Mutations in a nanobody designed against Partition protein A

Target, Partition protein A from Coriobacteriia: MKTIVLVNQKGGVGKTTFADEIAWGLERRGREVGFINLDPQGGASHEQKTVEGEKAVTVVDTPGYLNDKLGGCVEVADIAIVPVEPSQRGLRAMKRTIQLITGVNPELEIGLIVNRYSDKRIIDRSFTDFLTADDLPILGCVPTAEAFKRGASFNRPVSEVQPGGRAADAIEGILDKVEAML

Starting nanobody, numbered sequentially along the chain: QVQLVESGGGLVQAGGSLRLSCAASGRTFENFAMGWYRQAPGKQRELVAAITRRGSTNYGDFVKGRFTISRGNAKNTVYLQMNSLSVEDTAVYYCAATWSLDGDELEFLEEDIDYWGQGTQVTVSS

Computed backbone of the complex, before any changes:
Amino acid sequence: MKTIVLVNQKGGVGKTTFADEIAWGLERRGREVGFINLDPQGGASHEQKTVEGEKAVTVVDTPGYLNDKLGGCVEVADIAIVPVEPSQRGLRAMKRTIQLITGVNPELEIGLIVNRYSDKRIIDRSFTDFLTADDLPILGCVPTAEAFKRGASFNRPVSEVQPGGRAADAIEGILDKVEAML
Amino acid sequence: QVQLVESGGGLVQAGGSLRLSCAASGRTFENFAMGWYRQAPGKQRELVAAITRRGSTNYGDFVKGRFTISRGNAKNTVYLQMNSLSVEDTAVYYCAATWSLDGDELEFLEEDIDYWGQGTQVTVSS
Repeated sequence: MKTIVLVNQKGGVGKTTFADEIAWGLERRGREVGFINLDPQGGASHEQKTVEGEKAVTVVDTPGYLNDKLGGCVEVADIAIVPVEPSQRGLRAMKRTIQLITGVNPELEIGLIVNRYSDKRIIDRSFTDFLTADDLPILGCVPTAEAFKRGASFNRPVSEVQPGGRAADAIEGILDKVEAML
Repeated sequence: QVQLVESGGGLVQAGGSLRLSCAASGRTFENFAMGWYRQAPGKQRELVAAITRRGSTNYGDFVKGRFTISRGNAKNTVYLQMNSLSVEDTAVYYCAATWSLDGDELEFLEEDIDYWGQGTQVTVSS
């Protein structure tokens, strides 16, 4: 059994959306997936459930602030996924989050999702240059897309709401990277 | 990884001048806010000067117009021209860098520094 935590101390970075999409996406790929929603403000769409088995995966949507629940799930996690926005405040929040979770679990494997990314913006490219320069693994860069809002309204993944769209393609690329970490 | 290498420190008479240089490795120098901190024996490390990507500057209160920070982006180097030196300026001077995504970061806080140099000693004799 592997445990994936979605974590960032800064709110509004898409953490809950990616928790939903990763859990749904791993299920589509034939895995037995559990889902735990610990973020009271996240509004996750995925059903809470528990699973067992050697190849089972549990996805945890963590609270956005340090408490015993965040510390507890980071301590037992195998993978942390940190969604970030490409901004100076997003950079600082990312650094603080990584410092916190590696302090709790030094064996944690970390991957980043750069949310609301555009390669047409200099600041966004500078952000990914920083991640690359510090050897921080990027699981994917995700554009702003209305498909995520529509999916959330219907409790459906973006792959169903807008198949073949930019949002669905970005999620599939992230899932490829996530499965390589399992 | 980025390496910062200081040079130009040494012994100087009171009233004299020194020019410190800090060379940064890598192609990403233009993404940094750069600056200098110093630490005298028994004292806390304090900001001397900072310069943003766009060239805006910030100085510690004790500088009082005596020091000038500048940057040469083509040479990946930041400079500190120190004039009218006094014994109180004796310290180890550290080059520092932080990623600046928007280019307007003037505070240059010690806790936000991503890379530090090894330091260069400046000694001002009376």

All structures and binding effects described here are computed, and none has been measured experimentally.

The first mutant carries W99L in CDR3, where Trp99 rests against target Leu91 and Phe130 and hydrogen-bonds through its backbone to target Gln88. Modeling suggests that the binder loses affinity, and the starting design remains the parent sequence. No reliable bound arrangement emerges, perhaps because leucine covers less of this hydrophobic surface than the broad indole ring.

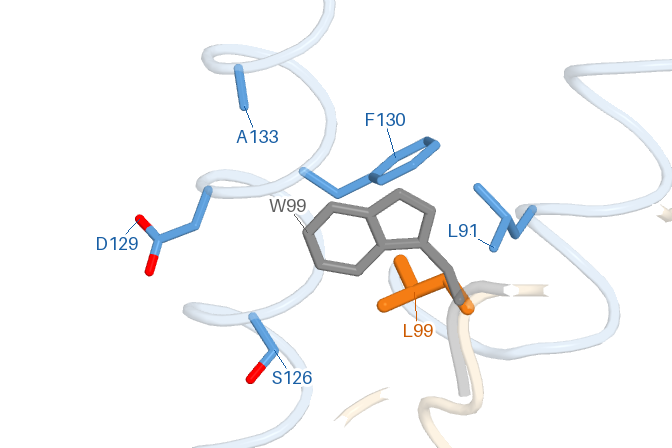
W99L beside target Leu91 and Phe130, with the old side chain in gray, the new one in orange and target residues in blue. Dashes in these pictures mark polar contacts in a single prediction; a bond that most other predictions lack is treated as absent in the text.

D114P replaces a CDR3 aspartate that forms a salt bridge with target Lys95. When introduced into the parent sequence, it is predicted to impair binding. The modeled complex is too uncertain to assign contacts, but proline removes the charge and restricts the backbone, and either could contribute.

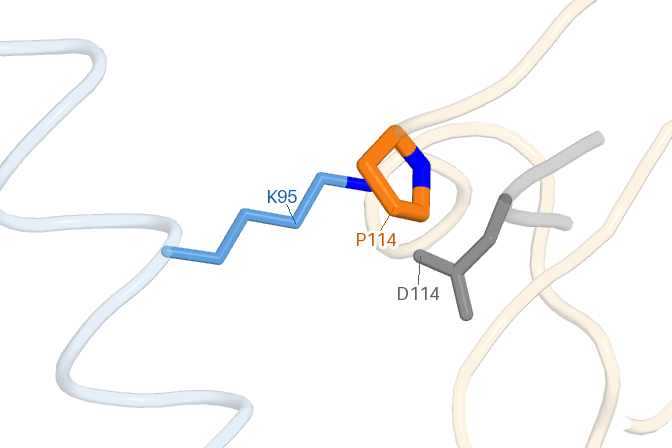
D114P beside target Lys95.

W99S puts a small polar residue in place of the ring that meets target Leu91 and Phe130. The mutation appears detrimental to predicted binding. The nanobody cannot be placed with confidence, which again suggests that it depends on a large nonpolar surface here.

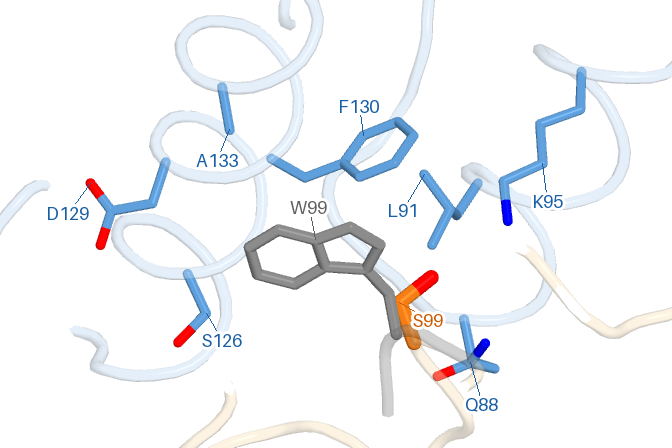
W99S overlaid on the parent complex, with target Gln88, Leu91 and Phe130.

D114I exchanges the aspartate paired with target Lys95 for a branched hydrophobic residue. Under this mutation, the interface is expected to become weaker. No dependable binding geometry is found. Isoleucine lacks proline's backbone constraint, so the missing carboxylate is the simplest explanation for both results.

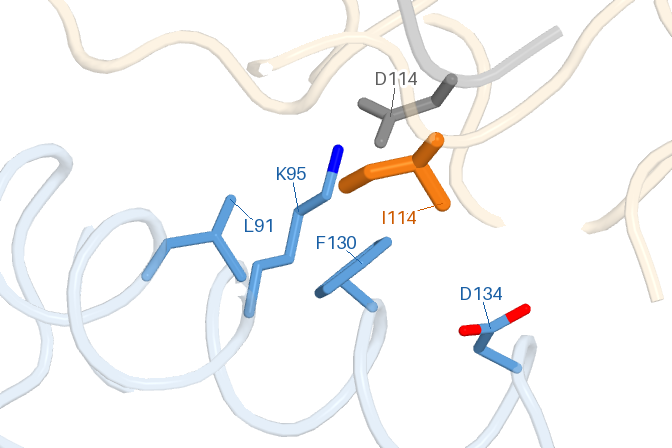
D114I with target Leu91, Lys95, Phe130 and Asp134.

T98E introduces an acid at a CDR3 position where threonine makes no consistent target contact. Following the mutation, the complex shows improved predicted binding, and T98E joins the parent sequence. Glu98 forms a salt bridge with target Arg92, as does binder Glu107. Binder Trp99 gains hydrogen bonds to target Ser126, while binder Glu105 stops packing against target Gln88. The longer, charged side chain probably helps by reaching a basic helix face that threonine leaves unengaged.

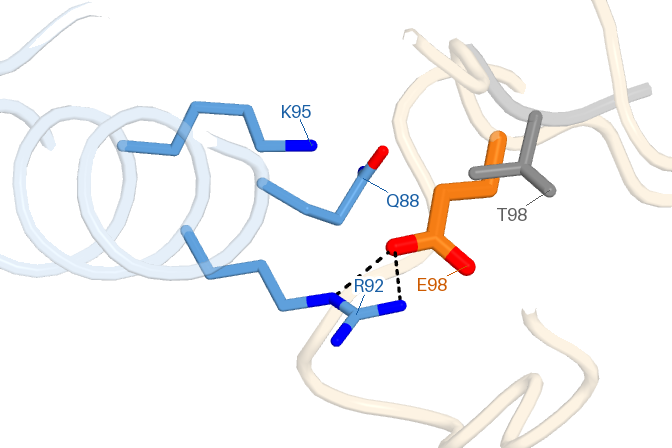
T98E with target Gln88, Arg92 and Lys95.

L101F enlarges a CDR3 leucine that lies against target Ser87, Gln88, Leu91, Ile123, Ser126 and Phe127, with a backbone hydrogen bond to Gln88. The prediction is a probable impairment of binding. Phe101 keeps these contacts except that with Ser126, and binder Trp99 loses its hydrogen bonds to target Ser126 and its packing against target Asp129. The ring may disturb its neighbor without adding anything in return.

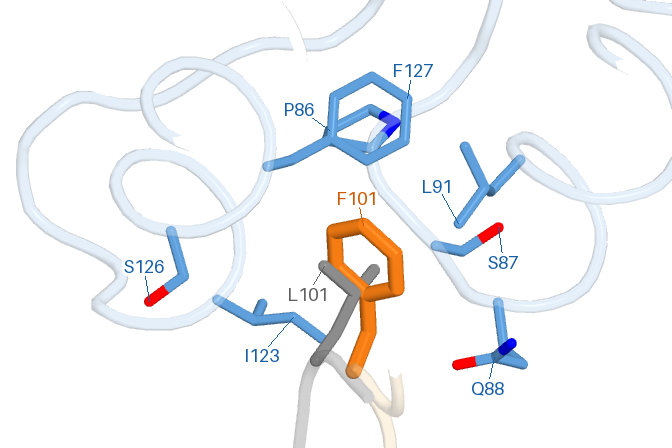
L101F among target Ser87, Gln88, Leu91, Ile123, Ser126 and Phe127.

L101Y places a phenol at the same site, where leucine touches both the target segment around Gln88 and the helix bearing Ile123. Modeling suggests that the binder gains affinity, and the mutation is carried forward. Tyr101 hydrogen-bonds to target Asp124 and the backbone of target Pro86, packs against the target's Pro86, Ser87, Gln88 and Ile123, and keeps the backbone bond to Gln88. Binder Glu98 adds a hydrogen bond to Gln88. Binder Trp99 loses the same contacts as with phenylalanine but now packs against target Ile123 and Ser126. Since the two rings differ only by a hydroxyl, its hydrogen bonds likely account for the advantage.

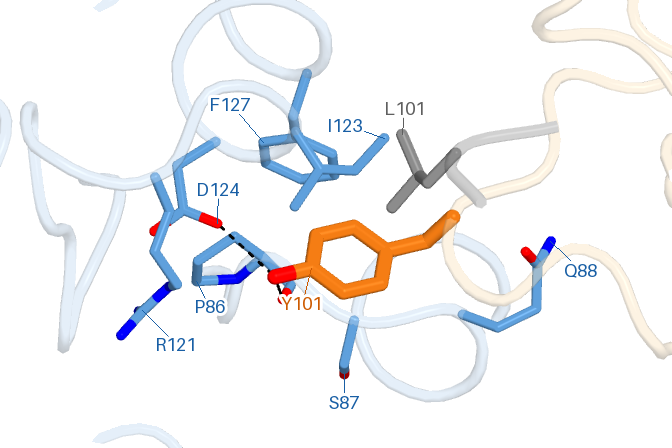
L101Y among target Pro86, Ser87, Gln88, Ile123 and Asp124.

E98W substitutes a bulky aromatic residue for the glutamate that bonds to target Gln88 and Arg92. In this binder, it is predicted to impair binding severely. Trp98 only grazes Gln88, and the salt bridge from binder Glu107 to Arg92 also disappears. New hydrogen bonds from binder Asn31 and Trp99 to target Ser126 apparently cannot offset the disrupted acidic cluster.

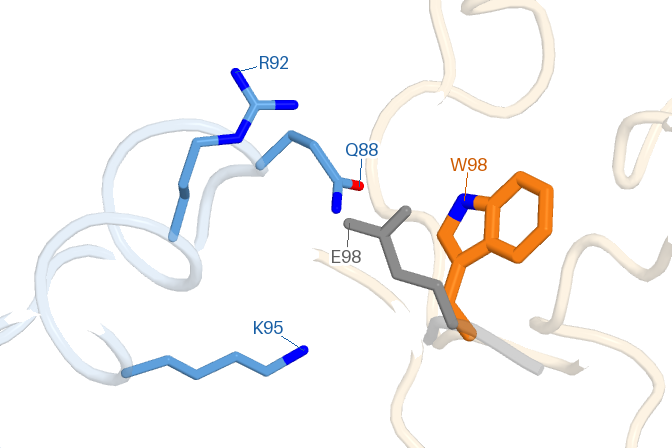
E98W with target Gln88, Arg92 and Lys95.

W99A removes the indole, which now spans target Leu91, Ile123, Ser126, Phe127 and Phe130. This appears highly detrimental to computed binding. No trustworthy complex is obtained. Together with the leucine and serine mutants, the result suggests that tryptophan anchors the loop across the target's helices.

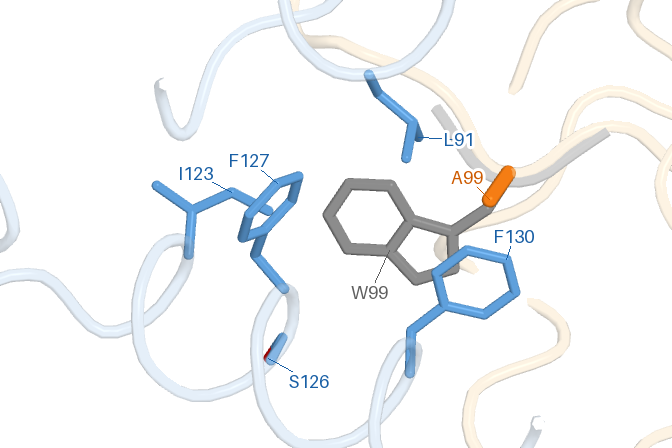
W99A overlaid on the parent complex, with target Leu91, Ile123, Ser126, Phe127 and Phe130.

The next mutant combines N31Q in CDR1 with D114T. Asn31 only brushes target Ile123 and Ser126, whereas Asp114 pairs with target Lys95, touches target Phe130 and sits near the like-charged target Asp134. Under these mutations, the interface is expected to become much weaker. Its geometry is left uncertain. Loss of the salt bridge would fit the other substitutions at position 114, but a contribution from N31Q cannot be excluded.

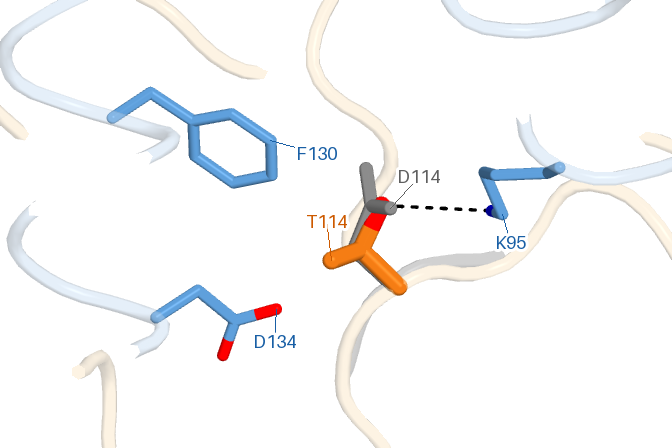
D114T with target Lys95, Phe130 and Asp134.

E98Q neutralizes the glutamate that hydrogen-bonds to target Gln88 and pairs with target Arg92. Following this change, the modeled complex shows impaired binding. Gln98 has no salt bridge and makes only marginal contact with Gln88. Because glutamine is nearly the same size as glutamate, charge seems to matter here beyond reach alone.

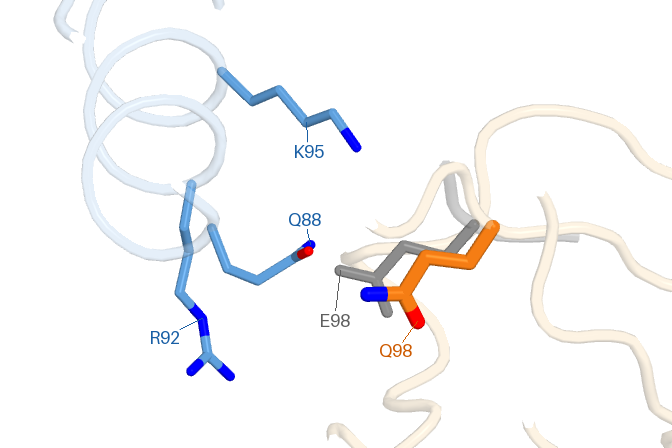
E98Q with target Gln88, Arg92 and Lys95.

D112W alters a CDR3 aspartate that forms salt bridges with target Arg92 and Arg96 and a backbone hydrogen bond to target Lys95. The prediction is probably no real change in binding, and the parent sequence keeps Asp112. Trp112 retains the backbone bond and lies against Arg92, Lys95 and Arg96. Packing along these long side chains may compensate for the lost charge pairing.

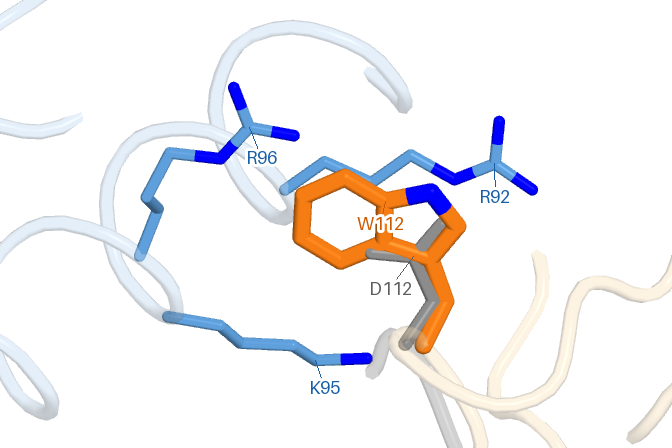
D112W with target Arg92, Lys95 and Arg96.

D102N and D112E are made together in CDR3, where Asp102 scarcely reaches target Gln88 and Asp112 pairs with target Arg92 and Arg96. Modeling suggests that the binder loses affinity. Asn102 remains peripheral. Glu112 keeps its packing and backbone bond but forms no salt bridge, and binder Glu107 loses its own to Arg92. The longer acid may fit poorly without offering tryptophan's broader packing, although the two mutations are not tested separately.

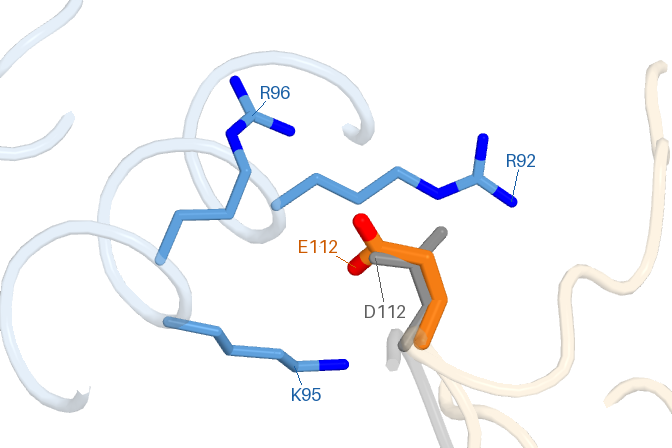
D112E with target Arg92, Lys95 and Arg96.

F32R puts a positive charge in CDR1, replacing a phenylalanine in light contact with target Phe130. When introduced, it is predicted to impair binding greatly. No convincing bound orientation is found, and the slight original contact does not explain so large an effect. Phe32 may support the binder's own loops, or a charge may be unwelcome beside the hydrophobic patch.

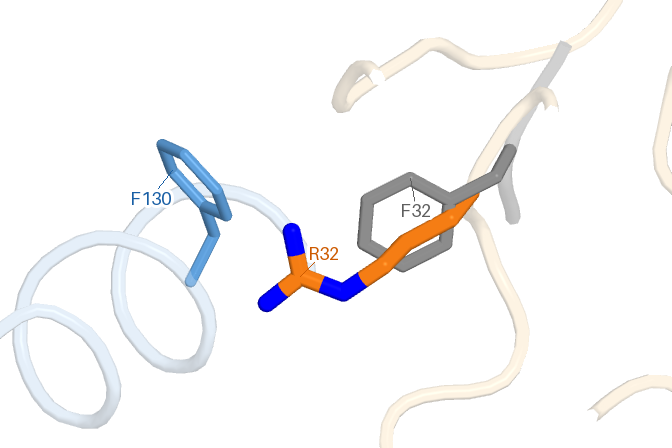
F32R beside target Phe130.

T52S in CDR2 is paired with E105D in CDR3. Thr52 has no persistent target contact, while Glu105 packs against target Gln88 and forms a salt bridge with target Arg92. The pair appears beneficial to predicted binding, and both enter the parent sequence. Ser52 still makes no stable contact, Asp105 keeps the glutamate's interactions, and binder Asp102 gains a backbone hydrogen bond to Gln88. The shorter acid might draw the loop closer, but neither mutation can be credited alone.

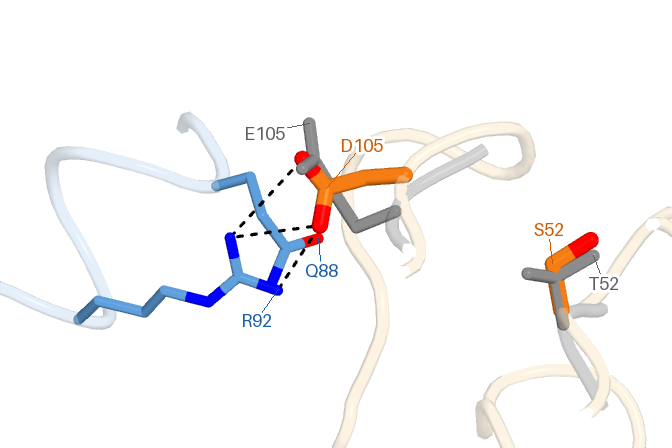
E105D and T52S, with target Gln88 and Arg92.

Y101F with D102K removes the hydroxyl that bonds to target Pro86 and Asp124 and reverses the charge of a residue whose backbone bonds to target Gln88. Under these mutations, the interface is expected to become far weaker. The new contacts cannot be reliably assigned. Losing the hydroxyl would fit the earlier phenylalanine result, though a lysine near the target's basic helix could also be costly.

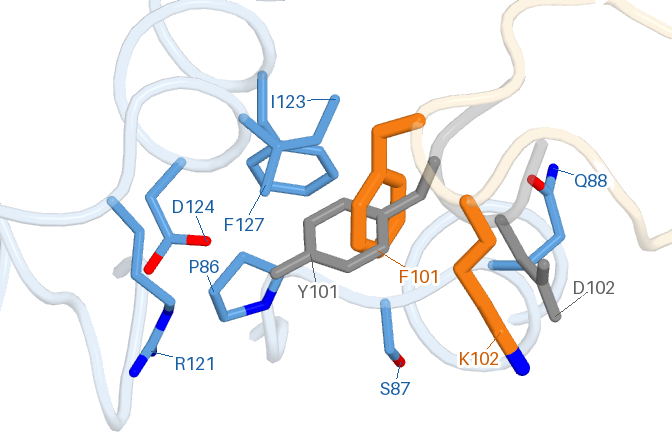
Y101F and D102K overlaid on the parent complex, with target Pro86, Gln88 and Asp124.

S100Q and G103P change a CDR3 serine that skims target Gln88 and Ile123 and a nearby glycine with no regular target contact. Following these mutations, the complex shows essentially unchanged predicted binding, and neither is kept. Gln100 and Pro103 remain as peripheral as the residues they replace, although binder Asp105 gains a backbone hydrogen bond to target Arg92. Their limited contact may explain the tolerance.

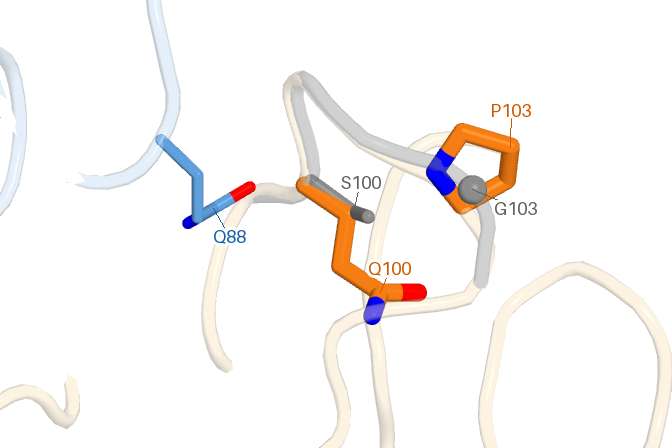
S100Q and G103P, with target Gln88.

The best design overall carries T52S, T98E, L101Y and E105D. It is predicted to bind far better than the starting nanobody, with moderate confidence in the modeled interface.

Final sequence: QVQLVESGGGLVQAGGSLRLSCAASGRTFENFAMGWYRQAPGKQRELVAAISRRGSTNYGDFVKGRFTISRGNAKNTVYLQMNSLSVEDTAVYYCAAEWSYDGDDLEFLEEDIDYWGQGTQVTVSS

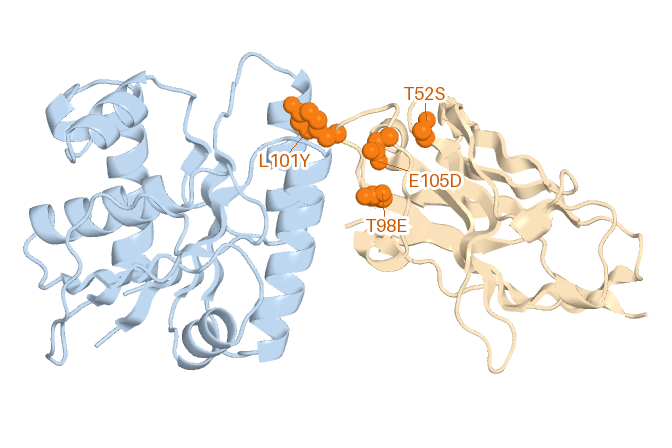
The final complex, with the target in pale blue, the binder in pale orange and side chains that differ from the start as orange spheres.

Against this target, the predictions favor an interface carried by CDR3, combining aromatic anchors with a group of acids. Binder position 99 favors tryptophan, which covers target Leu91, Ile123, Phe127 and Phe130. Position 101 favors tyrosine, whose hydroxyl can reach target Asp124 and the backbone of target Pro86. Binder Glu98, Asp105, Glu107 and Asp112 gather around target Arg92, while binder Asp114 pairs with target Lys95. The loop's backbone bonds to target Gln88, and binder Arg27 and Tyr115 add packing against target Phe130.

There is room for tryptophan at binder position 112, and for glutamine at 100 together with proline at 103. The predictions argue against smaller residues at 99, phenylalanine at 101, uncharged residues at 98 or 114, and arginine at 32.